A minibinder on the surface of a peptidyl-prolyl cis-trans isomerase

The surface we are looking at belongs to a peptidyl-prolyl cis-trans isomerase. It combines strands, loops and a short stretch of helix, with hydrophobic side chains lying among arginines, lysines and histidines.

Here is the target: MCCEILGYVRLNTTHGQINLELHCDITPKTCENFIILCKKGYYNGTQFHRSIRHFMIQGGDPTGKGTGGESAWTDAFEDEIRPNLHHEGRGVLSMANSGPATNKSQFFITYRSCKHLDGKHTIFGKNL

And here is our 90-residue starting binder: MQTITSKDGRLKLIIRPLPNGRSRASIIYVDKDDPDLAPFQLFFDYDPNDPEEVEKAVENIREAIDAFKDEFDGFEGTATLNGKEYLFKR

Predicted starting complex, target first:
Amino acid sequence: MCCEILGYVRLNTTHGQINLELHCDITPKTCENFIILCKKGYYNGTQFHRSIRHFMIQGGDPTGKGTGGESAWTDAFEDEIRPNLHHEGRGVLSMANSGPATNKSQFFITYRSCKHLDGKHTIFGKNL
Amino acid sequence: MQTITSKDGRLKLIIRPLPNGRSRASIIYVDKDDPDLAPFQLFFDYDPNDPEEVEKAVENIREAIDAFKDEFDGFEGTATLNGKEYLFKR
């Protein structure tokens, strides 16, 4: 995974480009975290370690085992849940976590609506 | 504690009480292609005495199971939430 930041974030993967629009004005801390990690090359060489057909694709873990990653500030940070943002449809960019306020580096992109995740995961962008 | 497990063992639903008087429904999925990956885990905490929270938890559990519909074999069982039995089947 290799990131380019040109008004939007482009992830250059071995299987193509993923272009992401970030909700910087709505979820500013989460977006800042992602942008800083991209600019640092933190995601370089990482893989999408979990891909569930018809659900989502998850990545952003330098260890590749689903247990790793650090935020831009090392420590986990708070959720930015917004009542008007939903995991509706394909292409929602959202933070993976292990419970409230455990955001670090891992994220997922939906393949379908995932309304059961609403209120639990910070939605911070979309795939274009 | 109530547990429903798929026939192949890859998807589990666990419902248990918490010390604070709430209950937790846990969805646990073991990746088919890489068993060394940490399991996928998702929790729905609810007030077992609030019928609206129970019905939302049931809805969320069913959606979570359906998200993995092609990733496990044979998921069927009942669990009791707020004194009522609910069938969870895929």
């Amino acid at each position: 995974m290799c990131c380019e930041i040109l008004g939007y974030v482009r992830l250059n993967t071995t299987h193509g480009q993923i272009n992401l629009e970030l909700h910087c004005d709505i979820t500013p801390k989460t977006c800042e975290n992602f942008i800083i990690l991209c600019k640092k090359g933190y995601y370089n060489g990482t893989q999408f370690h979990r891909s569930i057909r018809h659900f989502m694709i998850q990545g952003g873990d330098p260890t590749g085992k689903g247990t790793g990653g650090e935020s831009a500030w090392t420590d986990a940070f708070e959720d930015e849940i917004r009542p008007n943002l939903h995991h509706e449809g394909r292409g929602v960019l959202s933070m993976a976590n292990s419970g409230p306020a455990t955001n670090k580096s891992q994220f997922f992109i939906t393949y379908r609506s995932c309304k059961h995740l609403d209120g639990k995961h910070t939605i911070f962008g979309k795939n274009l | 504690m109530q547990t429903i497990t798929s026939k192949d063992g890859r998807l589990k639903l666990i419902i248990r009480p918490l010390p604070n008087g709430r209950s937790r429904a846990s969805i646990i999925y073991v990746d088919k292609d890489d068993p060394d990956l940490a399991p996928f885990q998702l929790f729905f905490d609810y007030d077992p005495n609030d019928p609206e929270e129970v019905e939302k938890a049931v809805e969320n559990i069913r959606e979570a199971i359906d998200a993995f519909k092609d990733e496990f074999d044979g998921f069927e069982g009942t669990a009791t939430l707020n004194g009522k039995e609910y069938l969870f089947k895929r």

A binder loop, carrying D31, L37 and A38, meets target H49, R50 and K65. The following strand runs past target F55, M56 and K120, while the binder's first helix covers target I52, F55, R112 and H116. Every structure and every effect here comes from computation, and none from measurement. At each step we make swaps in the current lead and compare the result with it.

With D31G+E71D, the binder may well bind less avidly, the prediction says. Glycine gives up binder D31's salt bridge to target R50. On the helix, the shorter D71 trades packing against target I52 for a hydrogen bond to the backbone of target R53. Either loss could matter, and the starting design remains the current lead.

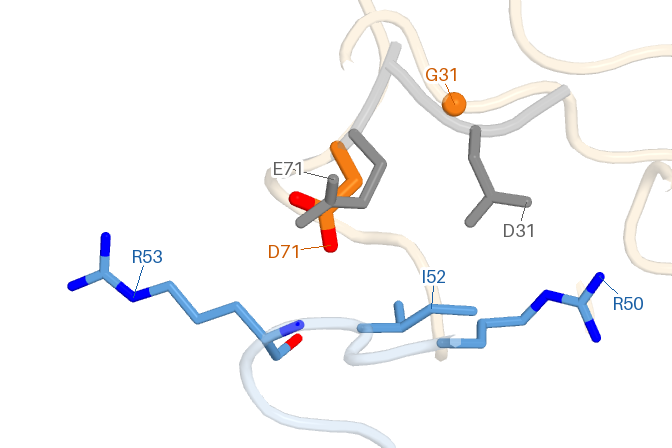
D31G+E71D near target R50, I52 and R53, with old side chains gray, new ones orange and target residues blue. Each close-up shows one of several predicted models, with close polar atoms joined by dashes; the discussion ignores those that don't recur across predictions.

Were the binder to take on A38Y+E63Y, the predicted result would be a large loss of binding. No reliable placement emerges. Binder A38 had backbone hydrogen bonds with target R50 and K65, and E63 a salt bridge to target R112. Perhaps a bulky ring does not fit at one of these sites.

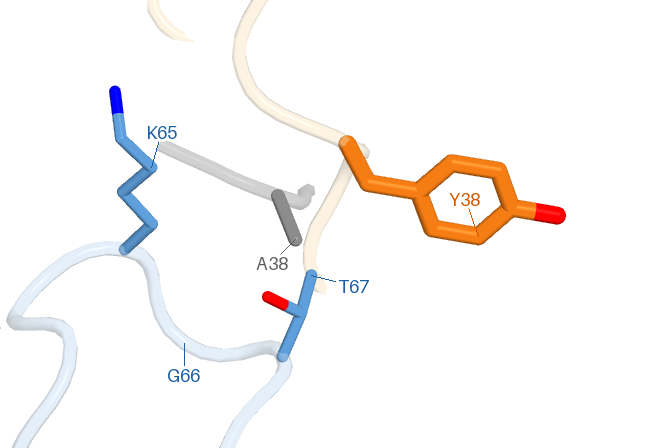
A38Y, laid onto the earlier design's pose, with target K65, G66 and T67.

The A67D+E71V variant is one to drop, with much weaker predicted binding. Binder D67 gains a salt bridge to target R112 and a hydrogen bond to H116, while V71 still touches target I52. But D67 also presses a charge against target F55, where alanine sat, and shedding its water may cost more than those bonds repay.

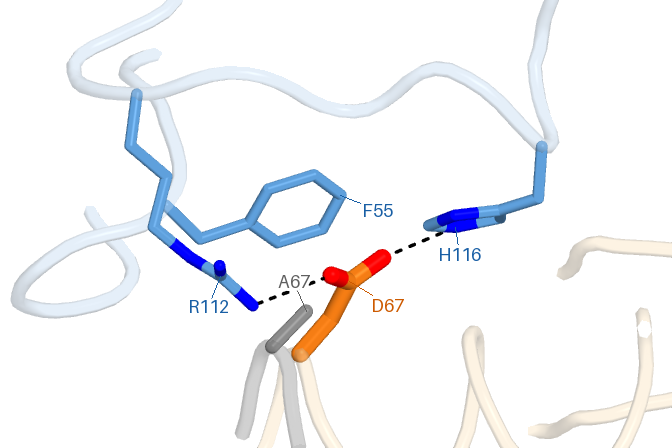
A67D with target F55, R112 and H116.

Where L37M+A64V is made, predicted affinity slips. Binder M37 still lies against target H49 and K65, and V64 against target H116. New contacts even appear elsewhere, including a salt bridge from binder D34 to target K65. The contacts do not explain this decline.

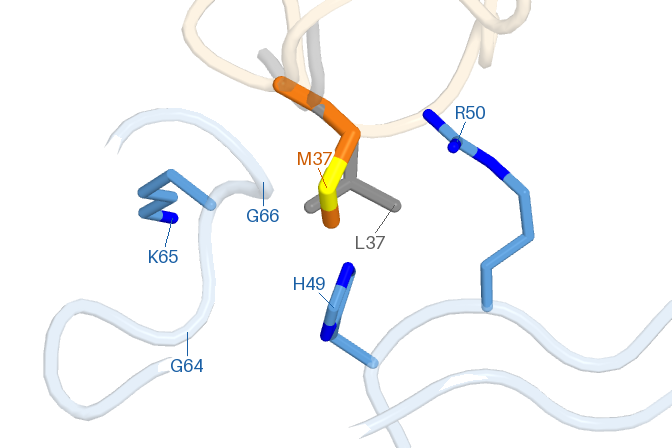
L37M with target H49, R50, G64, K65 and G66.

With N60D+F72V, the binder is predicted to bind more avidly, and this becomes the current lead. Binder D60 rests on target H116 as asparagine did, and position 72 makes no lasting contact either way. Along the helix, binder D70 and E71 gain hydrogen bonds to target H54 and the R53 backbone. Added negative charge may suit this basic surface, though we cannot separate the swaps.

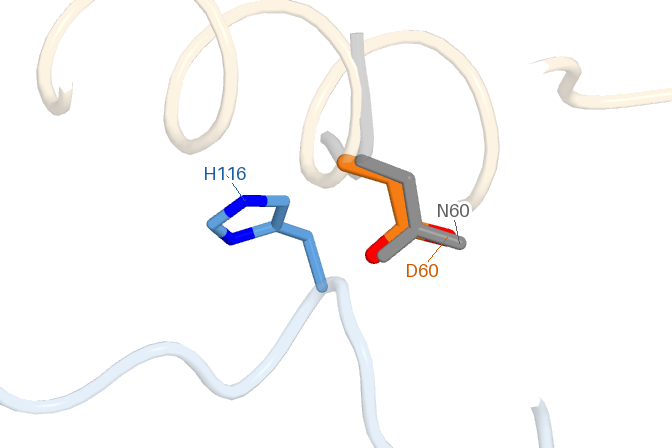
N60D with target H116.

Were the binder to take on A25G+E71V, we would expect essentially no change in binding, so the current lead stays. Binder position 25 is off the interface. V71 keeps target I52 but loses R53, hydrogen bond included, which suggests that bond is dispensable. It also points to A67D as the likelier trouble in the earlier pairing with E71V.

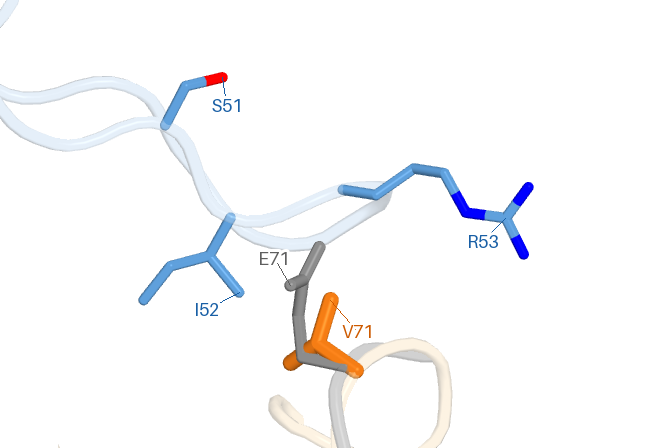
E71V with target S51, I52 and R53.

The F40L+E63L variant is a keeper, predicted to bind better, and becomes the current lead. Surprisingly, binder L40 retains target R50 but lets go of F55 and M56, while L63 stays on target H116 and gives up the R112 salt bridge. Binder D60 gains a salt bridge to target K120 as F43 loses its backbone bond there. Leucine may make a better cover for the histidine ring, but the credit is shared.

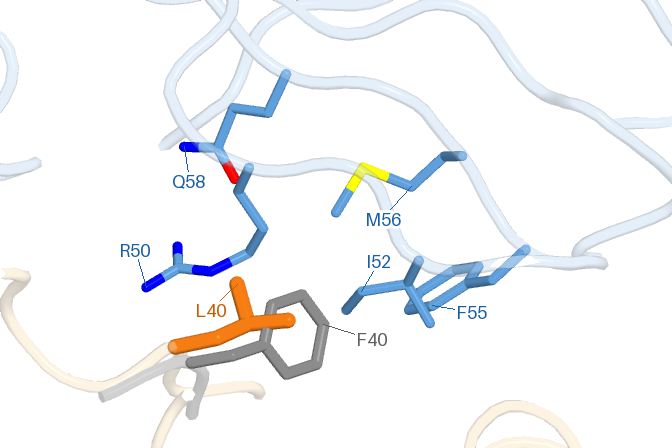
F40L with target R50, I52, F55, M56 and Q58.

Where L37M+A64D is made, computed affinity falls steeply. Binder M37 loses the contact leucine now has with target R50. D64 hydrogen-bonds to target H116, but the bridge from binder D60 to target K120 disappears. The fall is larger than when L37M came with A64V, hinting that charge is especially unwelcome at binder position 64.

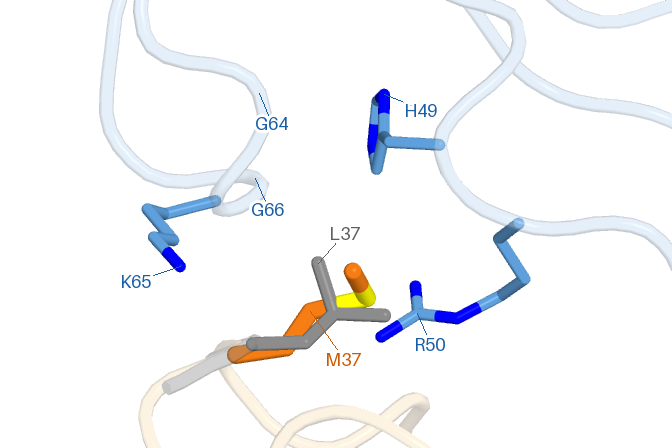
L37M with target H49, R50, G64, K65 and G66.

With Q41K+R90I, the binder should bind more avidly, by prediction, and we have a new current lead. Neither position holds a contact with the target, before or after. Elsewhere, binder L40 picks up target F55, binder K69 and D70 settle against target H54, and binder L42 leaves target L117. The effect is presumably indirect.

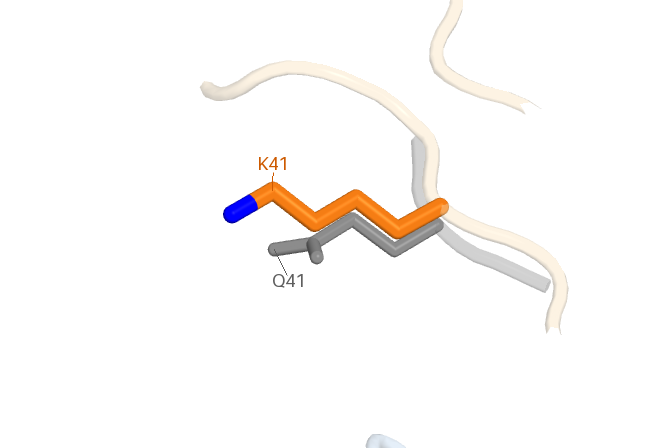
Q41K, with no target residue close enough to draw.

Were the binder to take on L37D+F68I, a large loss of binding would be expected, and the model cannot place it with confidence. Binder L37 lay against target H49, R50 and K65, and F68 against target I52 and F55. Aspartate may complement those basic residues in charge, but it offers little nonpolar surface, and isoleucine reshapes the other contact.

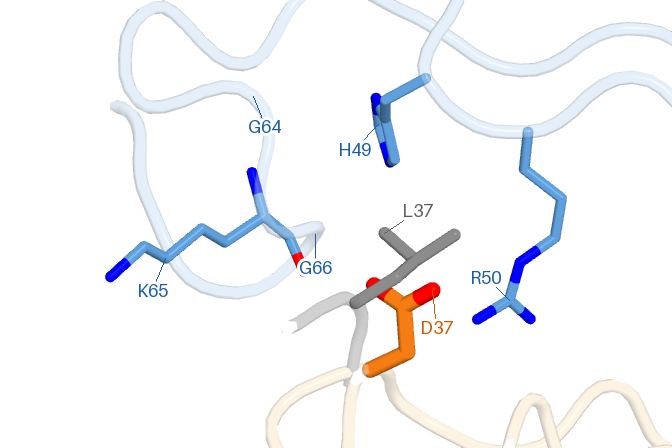
L37D with target H49, R50, G64, K65 and G66.

The L37A+A67R variant goes out, predicted to bind far worse and without a dependable bound arrangement. Alanine removes most of the binder side chain that reached target H49, R50 and K65. Arginine puts a long, positive group where binder A67 met target F55, close to target R112. Both are plausible liabilities.

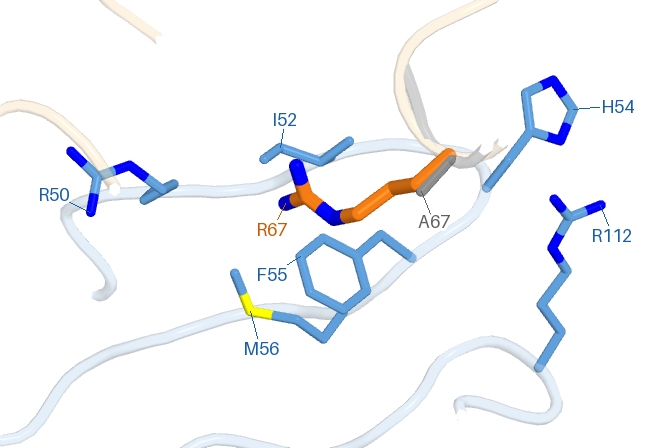
A67R, laid onto the earlier design's pose, with target R50, I52, H54, F55, M56 and R112.

Where L37A+D60M is made, predicted affinity again drops sharply, and the placement is uncertain. Methionine removes the binder's negative charge beside target H116. Still, L37A is common to this step and the previous one, which strengthens the suspicion that the binder loop needs a substantial side chain there.

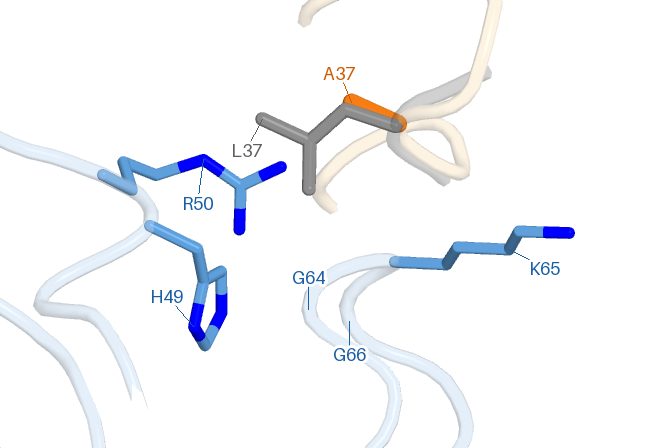
L37A, laid onto the earlier design's pose, with target H49, R50, G64, K65 and G66.

With L40E+L63N, the binder is expected to bind far less avidly, and no convincing complex forms in the model. Binder L40 covered target R50 and F55, and L63 covered target H116. Both become polar at once, probably stripping away too much nonpolar contact, even though glutamate could in principle pair with arginine.

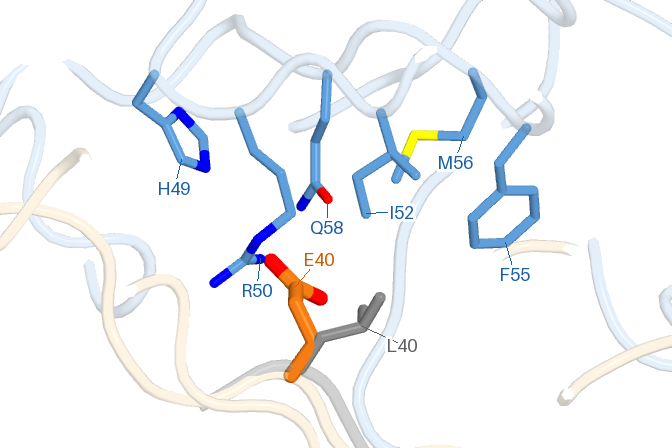
L40E, laid onto the earlier design's pose, with target H49, R50, I52, F55, M56 and Q58.

Were the binder to take on P39Y+L40K, the computed result would be a severe loss, again with no trustworthy placement. Binder P39 only grazed target R50, but proline may hold the loop in shape. Lysine, meanwhile, brings positive charge to where binder L40 lay against that same arginine.

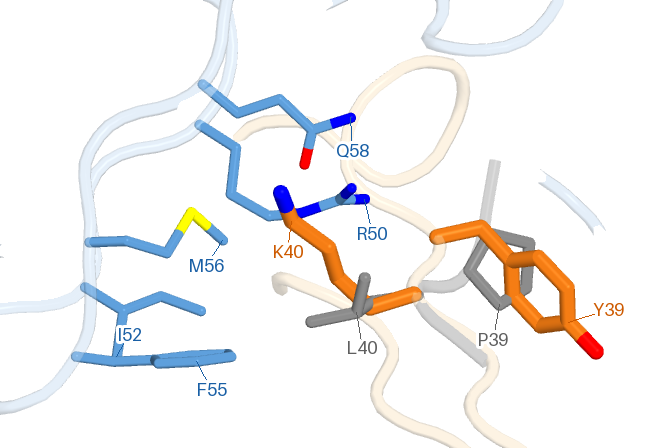
P39Y+L40K, laid onto the earlier design's pose, with target R50, I52, F55, M56 and Q58.

The L40W+F68A variant is a discard, with far weaker predicted binding. Binder W40 reaches target R50 and M56 but loses F55. A68 also loses target F55 and only brushes I52. That hydrophobic patch is left poorly covered, and the larger ring at 40 apparently cannot compensate.

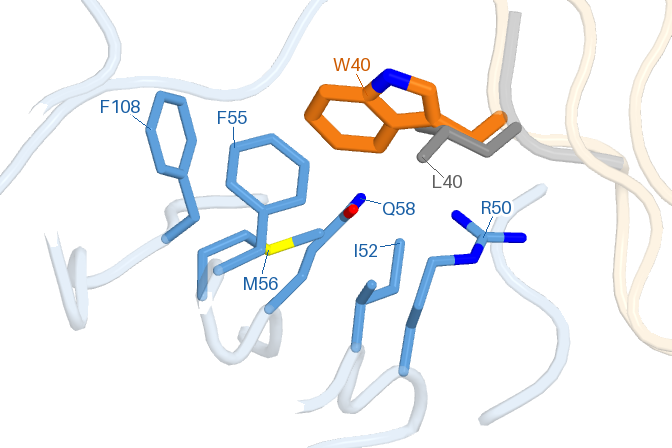
L40W with target R50, I52, F55, M56, Q58 and F108.

Where L40Y+L63Q is made, predicted affinity is roughly preserved, and the current lead stands. Binder Y40 covers target R50, F55 and M56, as the original phenylalanine did, and Q63 stays on target H116. So an aromatic ring is tolerated at 40, and in its company 63 need not be hydrophobic.

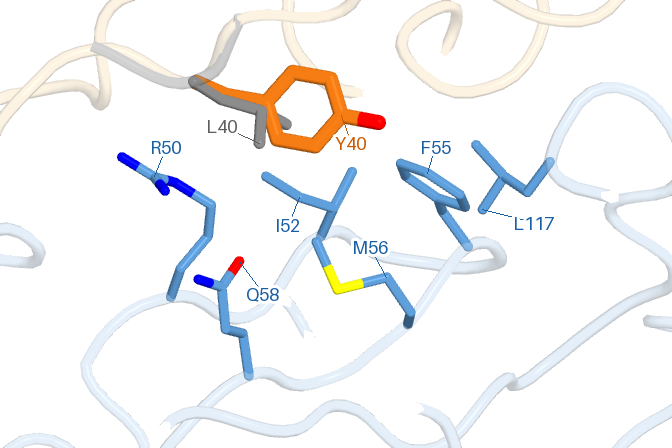
L40Y with target R50, I52, F55, M56, Q58 and L117.

With L37I+L63V, the binder may well bind just as before, according to the model, so we adopt neither swap. Binder I37 holds target H49 and K65 while losing R50, and V63 keeps target H116. Branched hydrophobic side chains seem to preserve enough packing at both sites.

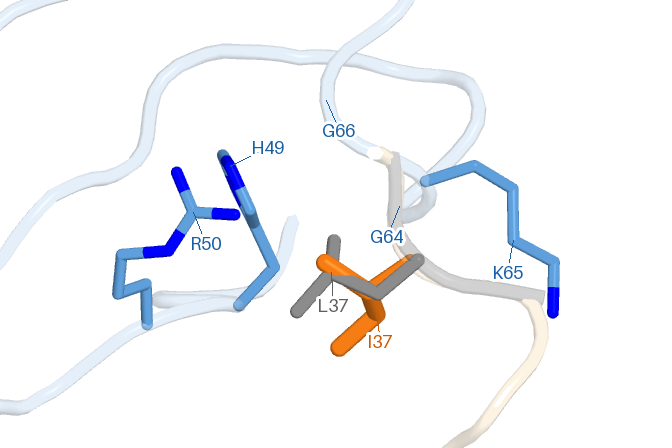
L37I with target H49, R50, G64, K65 and G66.

Were the binder to take on A64S+F68D, predicted binding would suffer badly. Binder S64 scarcely reaches target H116, and D68 hardly meets target I52 or F55. Binder L40 loses target F55 as well. A short, charged side chain is probably a poor substitute for a ring on this hydrophobic patch.

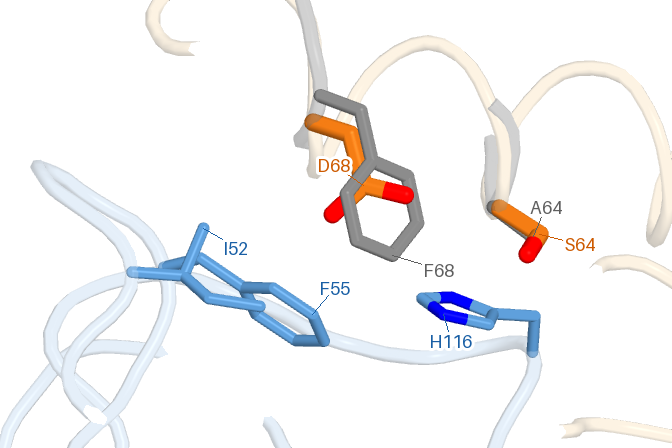
A64S+F68D with target I52, F55 and H116.

The K41R+F68L variant brings no real gain or loss in predicted binding, and is not carried forward. Binder position 41 remains off the interface, while L68 keeps both target I52 and F55. Aromaticity therefore looks optional here, provided a suitably shaped hydrophobic side chain covers the patch.

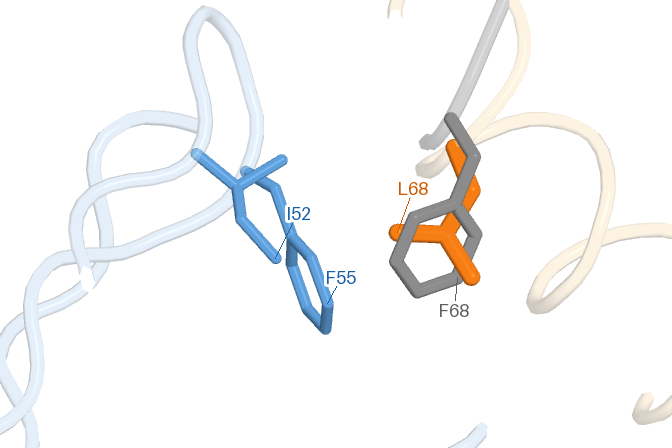
F68L with target I52 and F55.

The best design overall thus carries F40L+Q41K+N60D+E63L+F72V+R90I. It is predicted to bind far better than the starting design, and its interface is modelled with confidence.

Here is its sequence: MQTITSKDGRLKLIIRPLPNGRSRASIIYVDKDDPDLAPLKLFFDYDPNDPEEVEKAVEDIRLAIDAFKDEVDGFEGTATLNGKEYLFKI

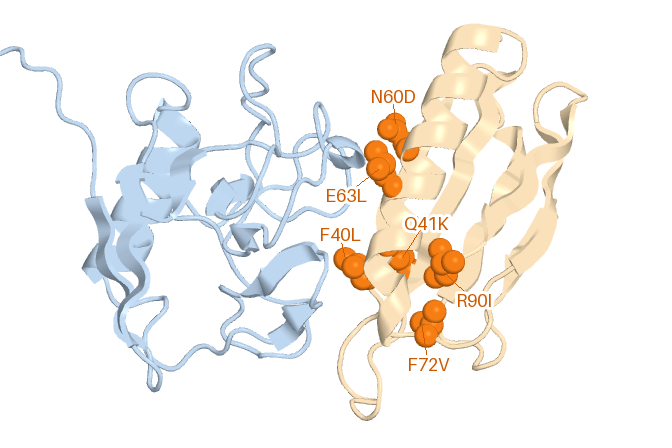
The final complex, target pale blue and binder pale orange, with side chains that differ from the start as orange spheres.

So what does this target want? Remembering that the swaps always came in pairs, the predictions favor nonpolar cover for target I52 and F55: phenylalanine or leucine at binder 68, alanine at 67, and leucine or tyrosine at 40, which also lies on target R50. In the binder loop they favor leucine or isoleucine at 37, against target H49 and K65, with A38 supplying backbone hydrogen bonds and D31 pairing with target R50. Around target H116, they favor aspartate at binder 60, alanine at 64, and leucine, valine or glutamine at 63. Binder D66 and D70 add polar links to target R112 and H54.

The predictions argue against charge at binder 37, 40, 64, 67 and 68, against shrinking 37 or 68 to alanine, and, more tentatively, against tyrosine at 38 or 63. Although this surface is rich in basic residues, the modelled designs fare best when their acidic groups sit around the nonpolar contacts and leave that packing intact.